Target, a head-tail connector protein from Bacteroidaceae: MYISVDDLKRHLNIDYDEDDQYLTDLIDAAESAIELYIQQPLSNLADDDGNLPSDLKMAVRILAGGFYANREPAAFAASSEIPYGLTFLLIQRRKLS

Starting binder, a nanobody: QVQLVESGGGLVQAGGSLRLSCAASGSISSILRMGWYRQAPGKQRDFLAVIFRIEIELYADSVKGRFTISRDNAKNTAYLQMNSLKVEDTAVYYCAAYLYTIGGQEYWGQGTQVTVSS

Predicted structure:
């Protein structure tokens, strides 16, 4: 997991701990959806310290935040595709072969 | 440690349906997601679908609308419902389960053969 729960909480302006396990699951789903879109694991794009480029970090935050805002139905929010507004962050990272 | 056992594979005619099951056992308090992959002879292993503990579902474009993943949390079992099967769906189908780590601790089943005949 490349984005911490605390990082996501700062992005979403959450100051309580009750959702921490749920936020962990949302980050996992967001990172997985991005890997599916770019056709490669995020580990290929992380540096030696395990940090993603800032554009990928922002994509994870935005996608996980979208899942958080649309908790039900969760399958609808995640099951189909990357939101169109995020594709501009991700298209340059897509592995062609 | 986690053990995965796939079942439900077999021979089916094109246009038919098949339901795969993946039962997880062992120390399974922390499985975040369960997924299905397949590998045809001479090809790379392909992602098909994944279902998360929070029941979010993701699908590869090649199987959207034909395949449905589901999960029974009480049984620690994932299912893959495969409809409108094509000869091109012939492969060994693998179940995978993932734990907390990035790129993670993965567990894989031994696979089940699915053969679609015309």
């Amino acid at each position: 997991m490349y984005i911490s729960v605390d990082d996501l909480k700062r992005h979403l302006n959450i100051d309580y701990d009750e959702d921490d396990q749920y936020l962990t699951d949302l980050i996992d789903a967001a990172e997985s959806a991005i890997e599916l879109y770019i056709q490669q694991p995020l580990s290929n794009l992380a540096d030696d310290d395990g940090n993603l480029p800032s554009d990928l970090k922002m994509a994870v935050r935005i996608l996980a935040g979208g899942f958080y805002a649309n908790r039900e139905p969760a399958a609808f929010a995640a099951s189909s595709e990357i939101p169109y507004g995020l594709t501009f962050l991700l298209i340059q990272r897509r592995k062609l072969s | 440690q986690v053990q995965l056992v796939e079942s439900g594979g077999g021979l089916v005619q094109a246009g038919g349906s098949l339901r795969l099951s993946c039962a997880a056992s062992g120390s399974i308090s922390s499985i975040l997601r369960m997924g299905w992959y397949r590998q045809a002879p001479g090809k790379q292993r392909d992602f098909l679908a994944v279902i998360f503990r929070i029941e979010i579902e993701l699908y590869a474009d090649s199987v959207k609308g034909r395949f449905t993943i589901s999960r029974d949390n009480a049984k620690n079992t994932a299912y893959l419902q495969m409809n409108s099967l094509k000869v091109e769906d012939t492969a060994v189908y693998y179940c995978a389960a993932y734990l907390y780590t990035i790129g993670g601790q993965e567990y894989w089943g031994q696979g089940t053969q699915v053969t679609v005949s015309s």

The site centres on a helical stretch of the target, where acidic D25, D28, E31 and E35 lie alongside small A29, S32 and A33. Nearby are the target's hydrophobic L36, F67, P73 and F76 and its N-terminal M1. Numbering is sequential along each chain, not by an antibody scheme, and mutations are always in the binder. All structures and binding effects here are computed, not measured in a lab. Each variant is compared with the reference, the best design so far.

Q: I56 in CDR2 rests against target F67. What happens to predicted binding with I56M?

A: It increases greatly, and this variant becomes the reference. M56 keeps target F67 and adds A29, P73 and A77. The longer, flexible side chain probably fills this hydrophobic patch better than branched isoleucine.

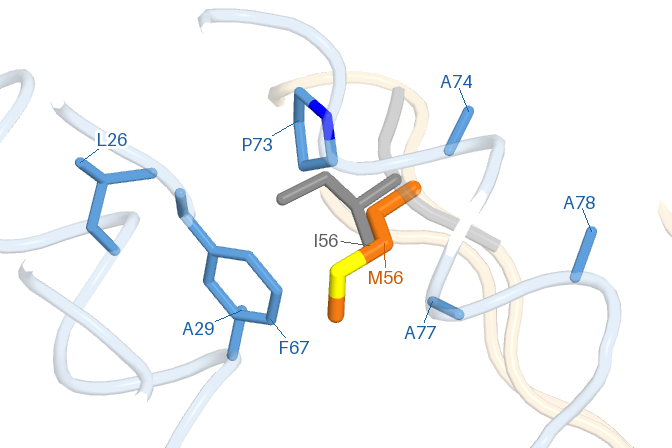
I56M near target A29, F67, P73 and A77, with the old side chain gray, the new one orange and target residues blue. Here and below, any dashes link polar atoms that lie close in one sampled model; only those that persist from model to model count as bonds in the text.

Q: F52 in CDR2 lies on target D28, A29 and S32. Assume F52P is introduced. Is binding predicted to drop?

A: No, it is predicted to stay about level, so the reference stands. The pose shifts and proline touches the same residues, suggesting that an aromatic ring is unnecessary here. Binder R33 gains a salt bridge to target E31, while binder M56 loses target F67.

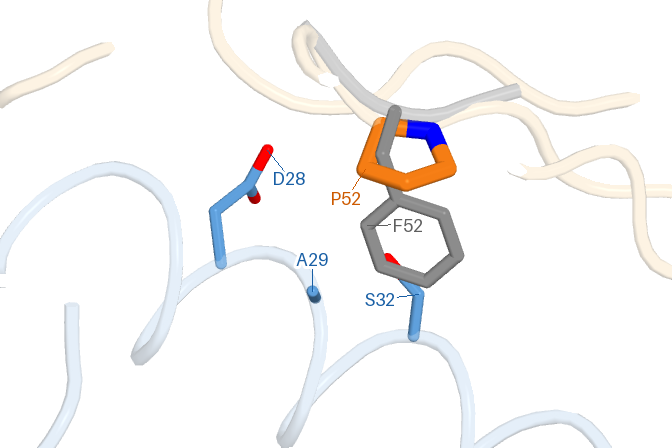
F52P beside target D28, A29 and S32, with the old binder laid onto the new pose.

Q: How do F52P, E55P and Y100V together affect the bound state? F52 covers target D28, A29 and S32, E55 in CDR2 grazes target A74, and Y100 in CDR3 contacts target M1 and T24.

A: The modelled bound state is stabilised, and all three mutations carry forward. The pose shifts, with P52 keeping the old partners, P55 making no lasting contact and V100 only brushing the target. Since F52P alone is neutral, the gain probably involves one or both of the others.

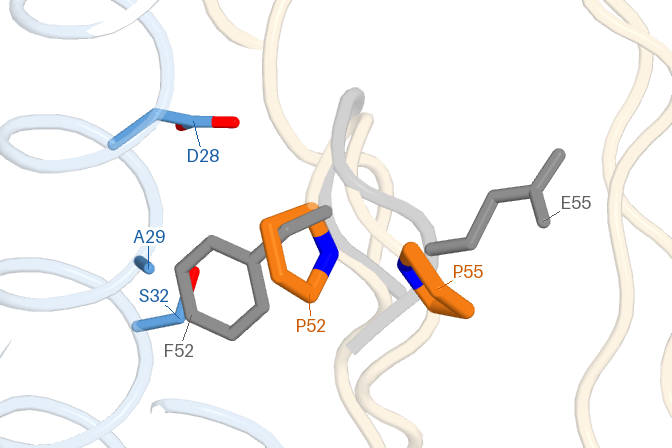
F52P and E55P with target D28, A29 and S32, the old binder laid onto the new pose.

Q: L58 in CDR2 nestles among target S32, A33, L36, F76 and A77, while V100 skims target M1 and T24. Do L58F and V100G reduce the predicted hold?

A: Yes, the predicted hold is reduced. F58 loses target F76, and G100 only grazes target M1. The rigid ring may fit less well than leucine, or glycine may loosen CDR3.

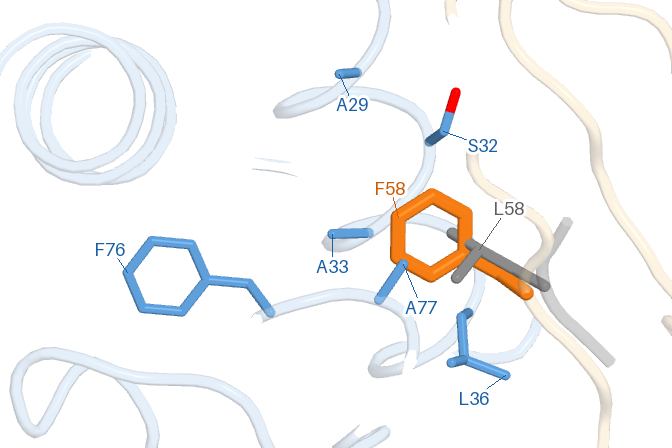
L58F among target S32, A33, L36, F76 and A77.

Q: R33 in CDR1 forms salt bridges with target D28, E31 and E35. How does R33L change predicted affinity?

A: It lowers it sharply, and the model gives no reliable pose. Leucine cannot pair with this acidic cluster, so the loss of arginine's charge and reach is the likely cause.

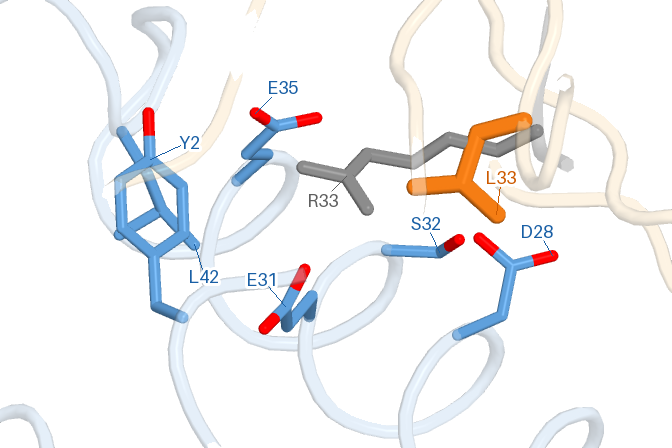
R33L laid onto the earlier pose, near target D28, E31 and E35.

Q: V50 in CDR2 touches target S32. In CDR3, I102 contacts target M1 and S4, and G103 makes a backbone hydrogen bond with M1. Is combining V50Y, I102D and G103I an upgrade?

A: No, it is a large predicted downgrade. Y50 gains a hydrogen bond to target E35, but D102 and I103 hardly reach target M1. Losing the grip on the N-terminus may outweigh the new bond.

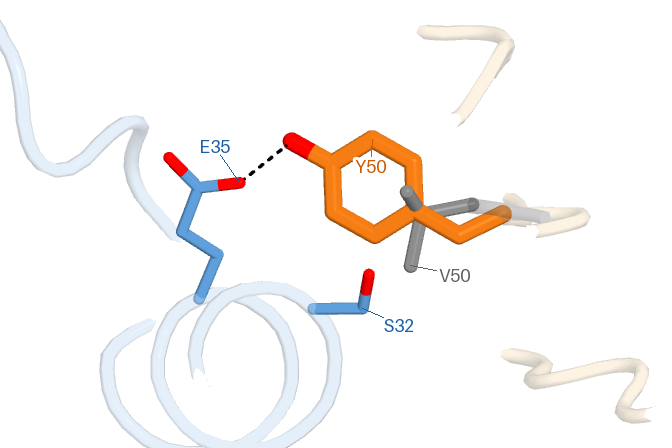
V50Y beside target S32 and E35.

Q: R53 in CDR2 forms a salt bridge with target D25. In CDR3, G104 hydrogen-bonds to target M1 and Y2, and E106 to target S43. What happens with R53G, G104S and E106K?

A: Predicted binding decreases greatly, and no dependable pose emerges. A lost salt bridge, a distorted loop or the reversed charge could each contribute.

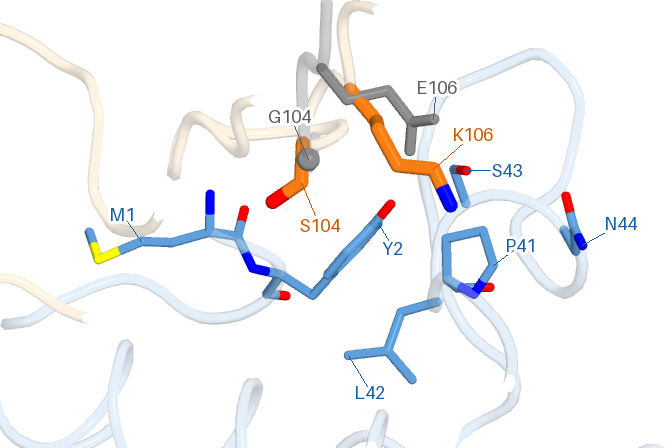
E106K and G104S laid onto the earlier pose, near target M1, Y2 and S43.

Q: P52 sits on target D28, A29 and S32, while G103 and E106 bond to target M1 and S43 respectively. With P52L, G103Y and E106F, is binding predicted to drop?

A: Yes, it is predicted to drop steeply. L52 keeps proline's partners, Y103 trades its backbone bond for contact with target Y2, and F106 finds no steady partner. Binder R33 also loses its salt bridge to target E31, so forfeited polar contacts are a plausible cause.

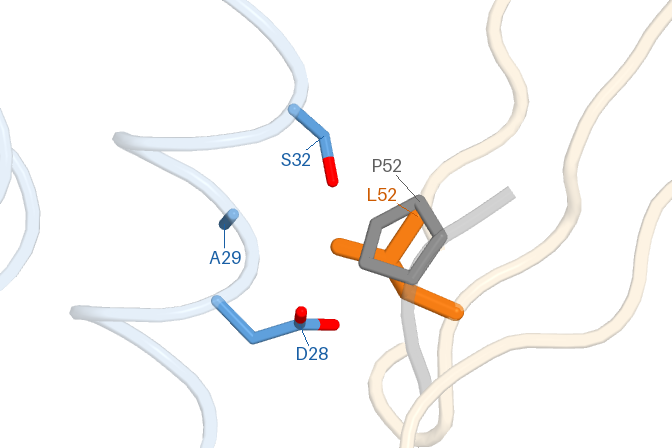
P52L against target D28, A29 and S32.

Q: L32 in CDR1 touches target M1 and D28, P52 lies on the target's central helix, and E106 bonds to target S43. How would you characterise the impact of L32I, P52H and E106T?

A: The modelled bound state is strongly destabilised. I32 swaps target M1 for T24, H52 adds a hydrogen bond to target S32, and T106 lets go of target S43. Binder R33 again loses target E31, perhaps because the replacement at 52 alters how the loops sit.

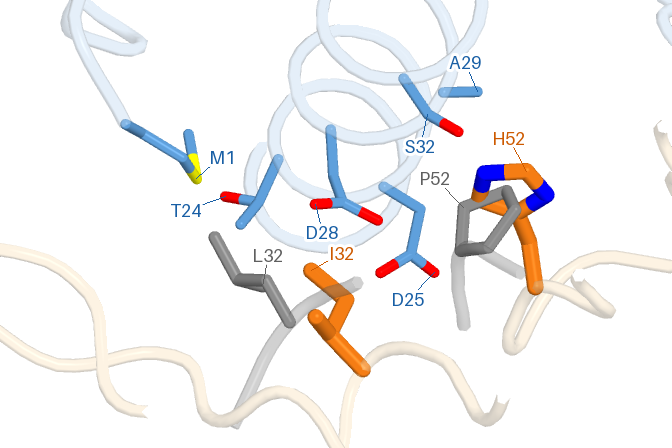
P52H and L32I with target M1, T24, D28, A29 and S32.

Q: I102 rests on target M1 and S4, and E106 bonds to target S43. Do I102A and E106R loosen the predicted hold?

A: Yes, the predicted hold is much weaker. A102 only brushes target M1, and R106 scarcely meets target S43. Alanine is probably too short to replace isoleucine's packing, though either mutation could be responsible.

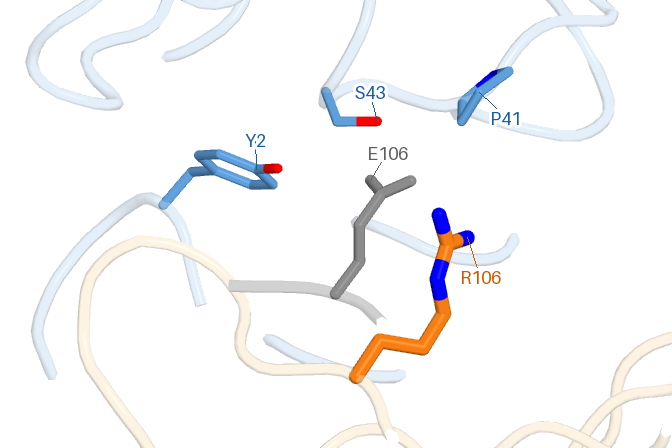
E106R near target Y2, P41 and S43.

Q: R33 pairs with target D28, E31 and E35, while Y59 in CDR2 grazes target L36. How do R33Q and Y59K change affinity?

A: They are predicted to lower it greatly, leaving no trustworthy pose. Glutamine is polar but uncharged, so this result and R33L together suggest that position 33 needs its positive charge. Y59K may also contribute.

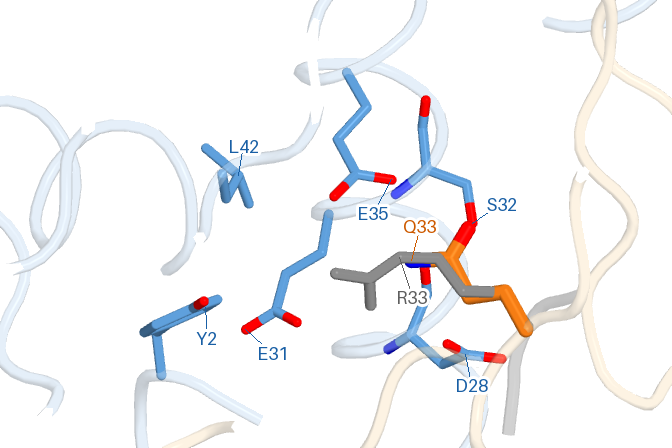
R33Q laid onto the earlier pose, near target D28, E31 and E35.

Q: P55 in CDR2 has no lasting contact with the target. Is P55L an upgrade over the reference?

A: No, it is a large predicted downgrade. Leucine makes no lasting contact either, so direct contacts do not explain the result. Proline may hold CDR2 in a useful shape, since neighbouring binder M56 now exchanges target F67 for A77.

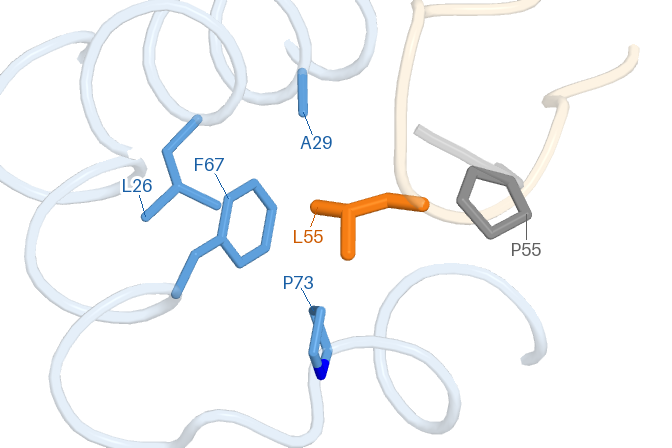
P55L with target L26, A29, F67 and P73.

Q: M56 touches target A29, F67 and F76, and G103 bonds to the backbone of target M1. What happens with M56I and G103W?

A: Predicted binding stays roughly put, and the reference is unchanged. I56 touches only target A77, while W103 gives up the backbone bond and spreads across target M1, Y2, I3, S4 and G50. Tryptophan's broad packing may offset the loss of methionine.

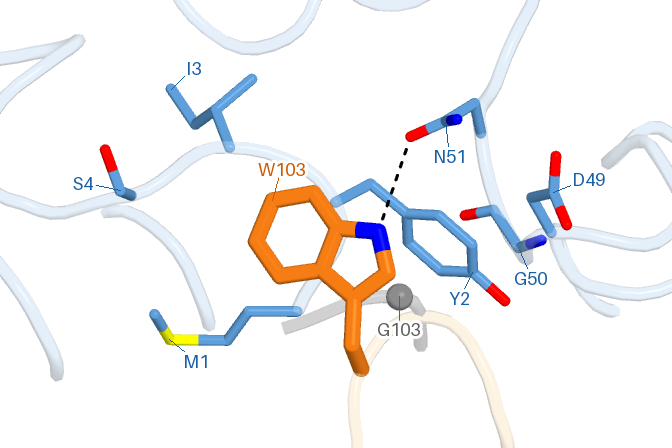
G103W beside target M1, Y2, I3, S4 and G50.

Q: T101 in CDR3 shares a backbone hydrogen bond with target M1. Assume T101I is introduced. Is binding predicted to drop?

A: No, it is predicted to stay about level, and the mutation is not kept. I101 retains the bond, suggesting that this position works mainly through its backbone.

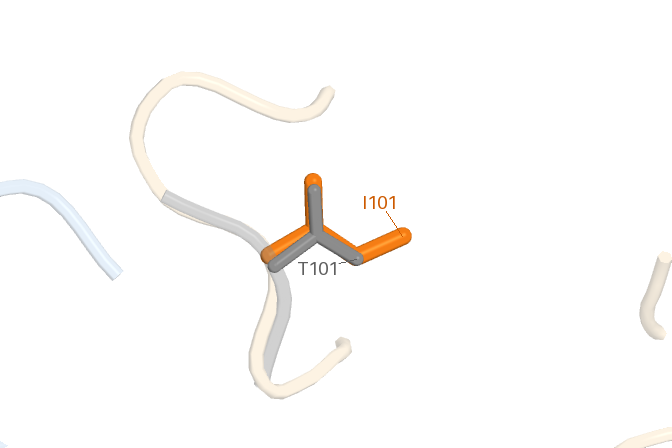
T101I, with no target residue close enough to be drawn.

Q: In CDR3, Y98 lightly touches target E35 and P41, and Q105 has no steady partner. What do Y98A and Q105E do to the bound state?

A: The modelled bound state is stabilised, and this variant becomes the reference. Neither new residue contacts the target consistently. Binder L32 gains target T24, but some packing is lost elsewhere, so the contacts leave the improvement unexplained.

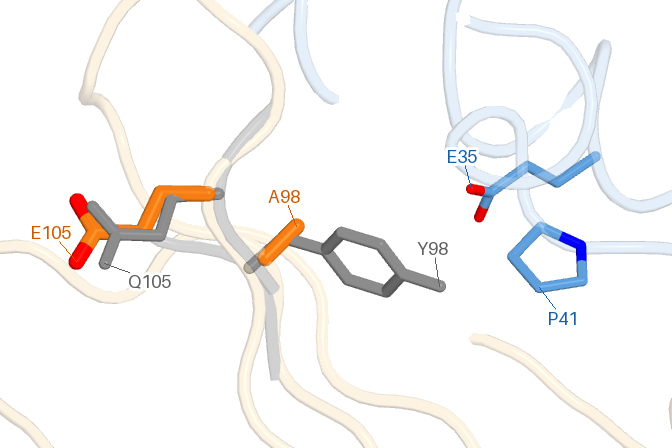
Y98A and Q105E with target E35 and P41.

Q: V50 touches target S32, and L58 spans target S32, A33, L36, F76 and A77. Do V50F and L58V reduce the predicted hold?

A: Yes, the predicted hold is greatly reduced. V58 keeps only target L36, and F50 merely skims target S32 and E35. Valine probably leaves the hydrophobic patch underfilled, and the ring at 50 may fit poorly.

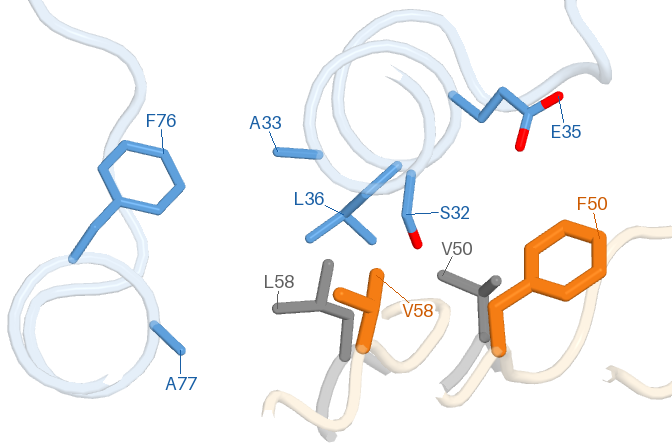
L58V and V50F with target S32, E35, L36, F76 and A77.

Q: L32 contacts target M1, T24 and D28, and R53 makes a backbone hydrogen bond to D28. How do L32K and R53K change affinity?

A: They are expected to lower it sharply. K32 retains only target D28, which K53 hardly touches. Positive charge near an acidic surface apparently cannot replace the lost packing and hydrogen bond.

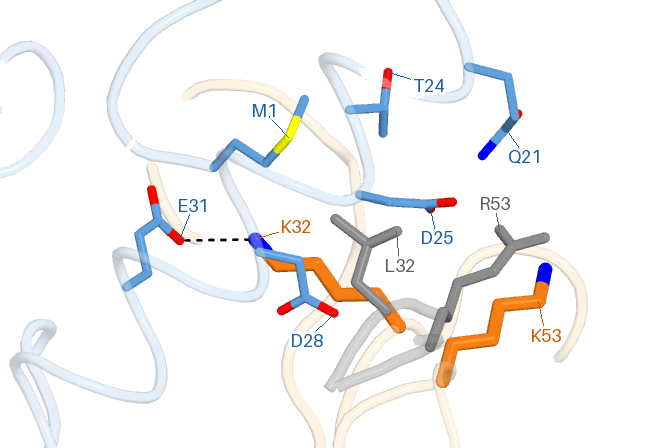
L32K and R53K near target M1, T24, D25 and D28.

Q: P52 rests on target D28, A29 and S32, and V100 now lies against target M1. Is P52A with V100L an upgrade?

A: No, it is a predicted downgrade. L100 still contacts target M1, but A52 only brushes the helix, probably because alanine is too small. Binder E106 also comes near target E35, where like charges may repel.

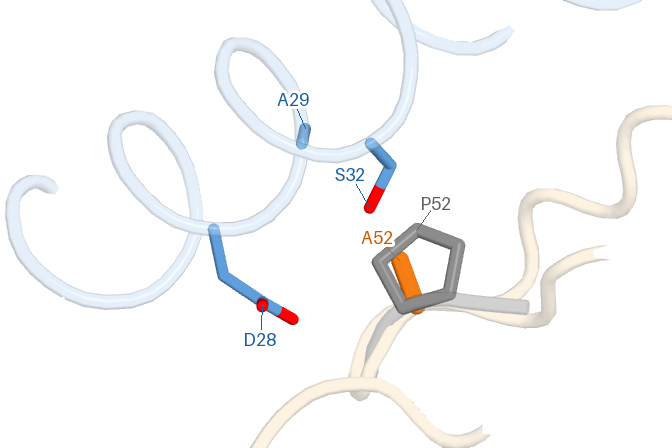
P52A beside target D28, A29 and S32.

The best design overall carries F52P, E55P, I56M, Y98A, Y100V and Q105E, and is predicted to bind far better than the start, in a confidently modelled pose.

Final binder: QVQLVESGGGLVQAGGSLRLSCAASGSISSILRMGWYRQAPGKQRDFLAVIPRIPMELYADSVKGRFTISRDNAKNTAYLQMNSLKVEDTAVYYCAAALVTIGGEEYWGQGTQVTVSS

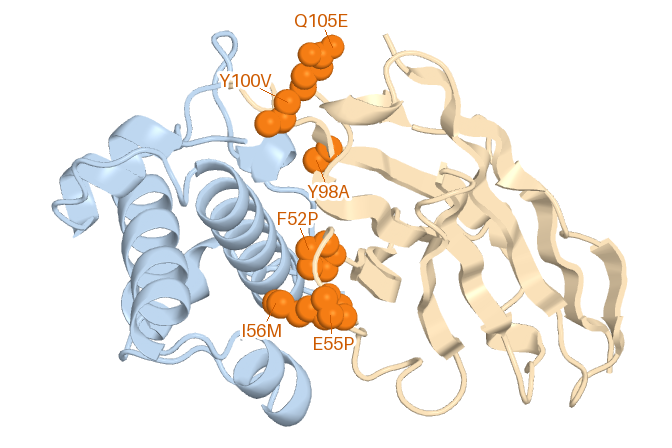
The final complex, with the target pale blue, the binder pale orange and side chains that differ from the start as orange spheres.

Against this target, the predictions favour arginine at binder position 33, facing target D28, E31 and E35. They also favour well-fitted hydrophobic side chains around it: leucine at 32, methionine at 56 reaching target F67 and P73, and leucine at 58 against target L36 and F76. Proline covers the helix from position 52 about as well as phenylalanine, and proline at 55 seems to support the loop. In CDR3, they favour backbone hydrogen bonds to target M1, with I102 providing packing and E106 bonding to target S43.

The clearest things to avoid are removing the charge at binder position 33 and putting leucine at 55. Aromatic residues at 50, resizing L58, and replacing L32, R53, I102 or E106 also fare poorly in the predictions, though each is seen only alongside other mutations.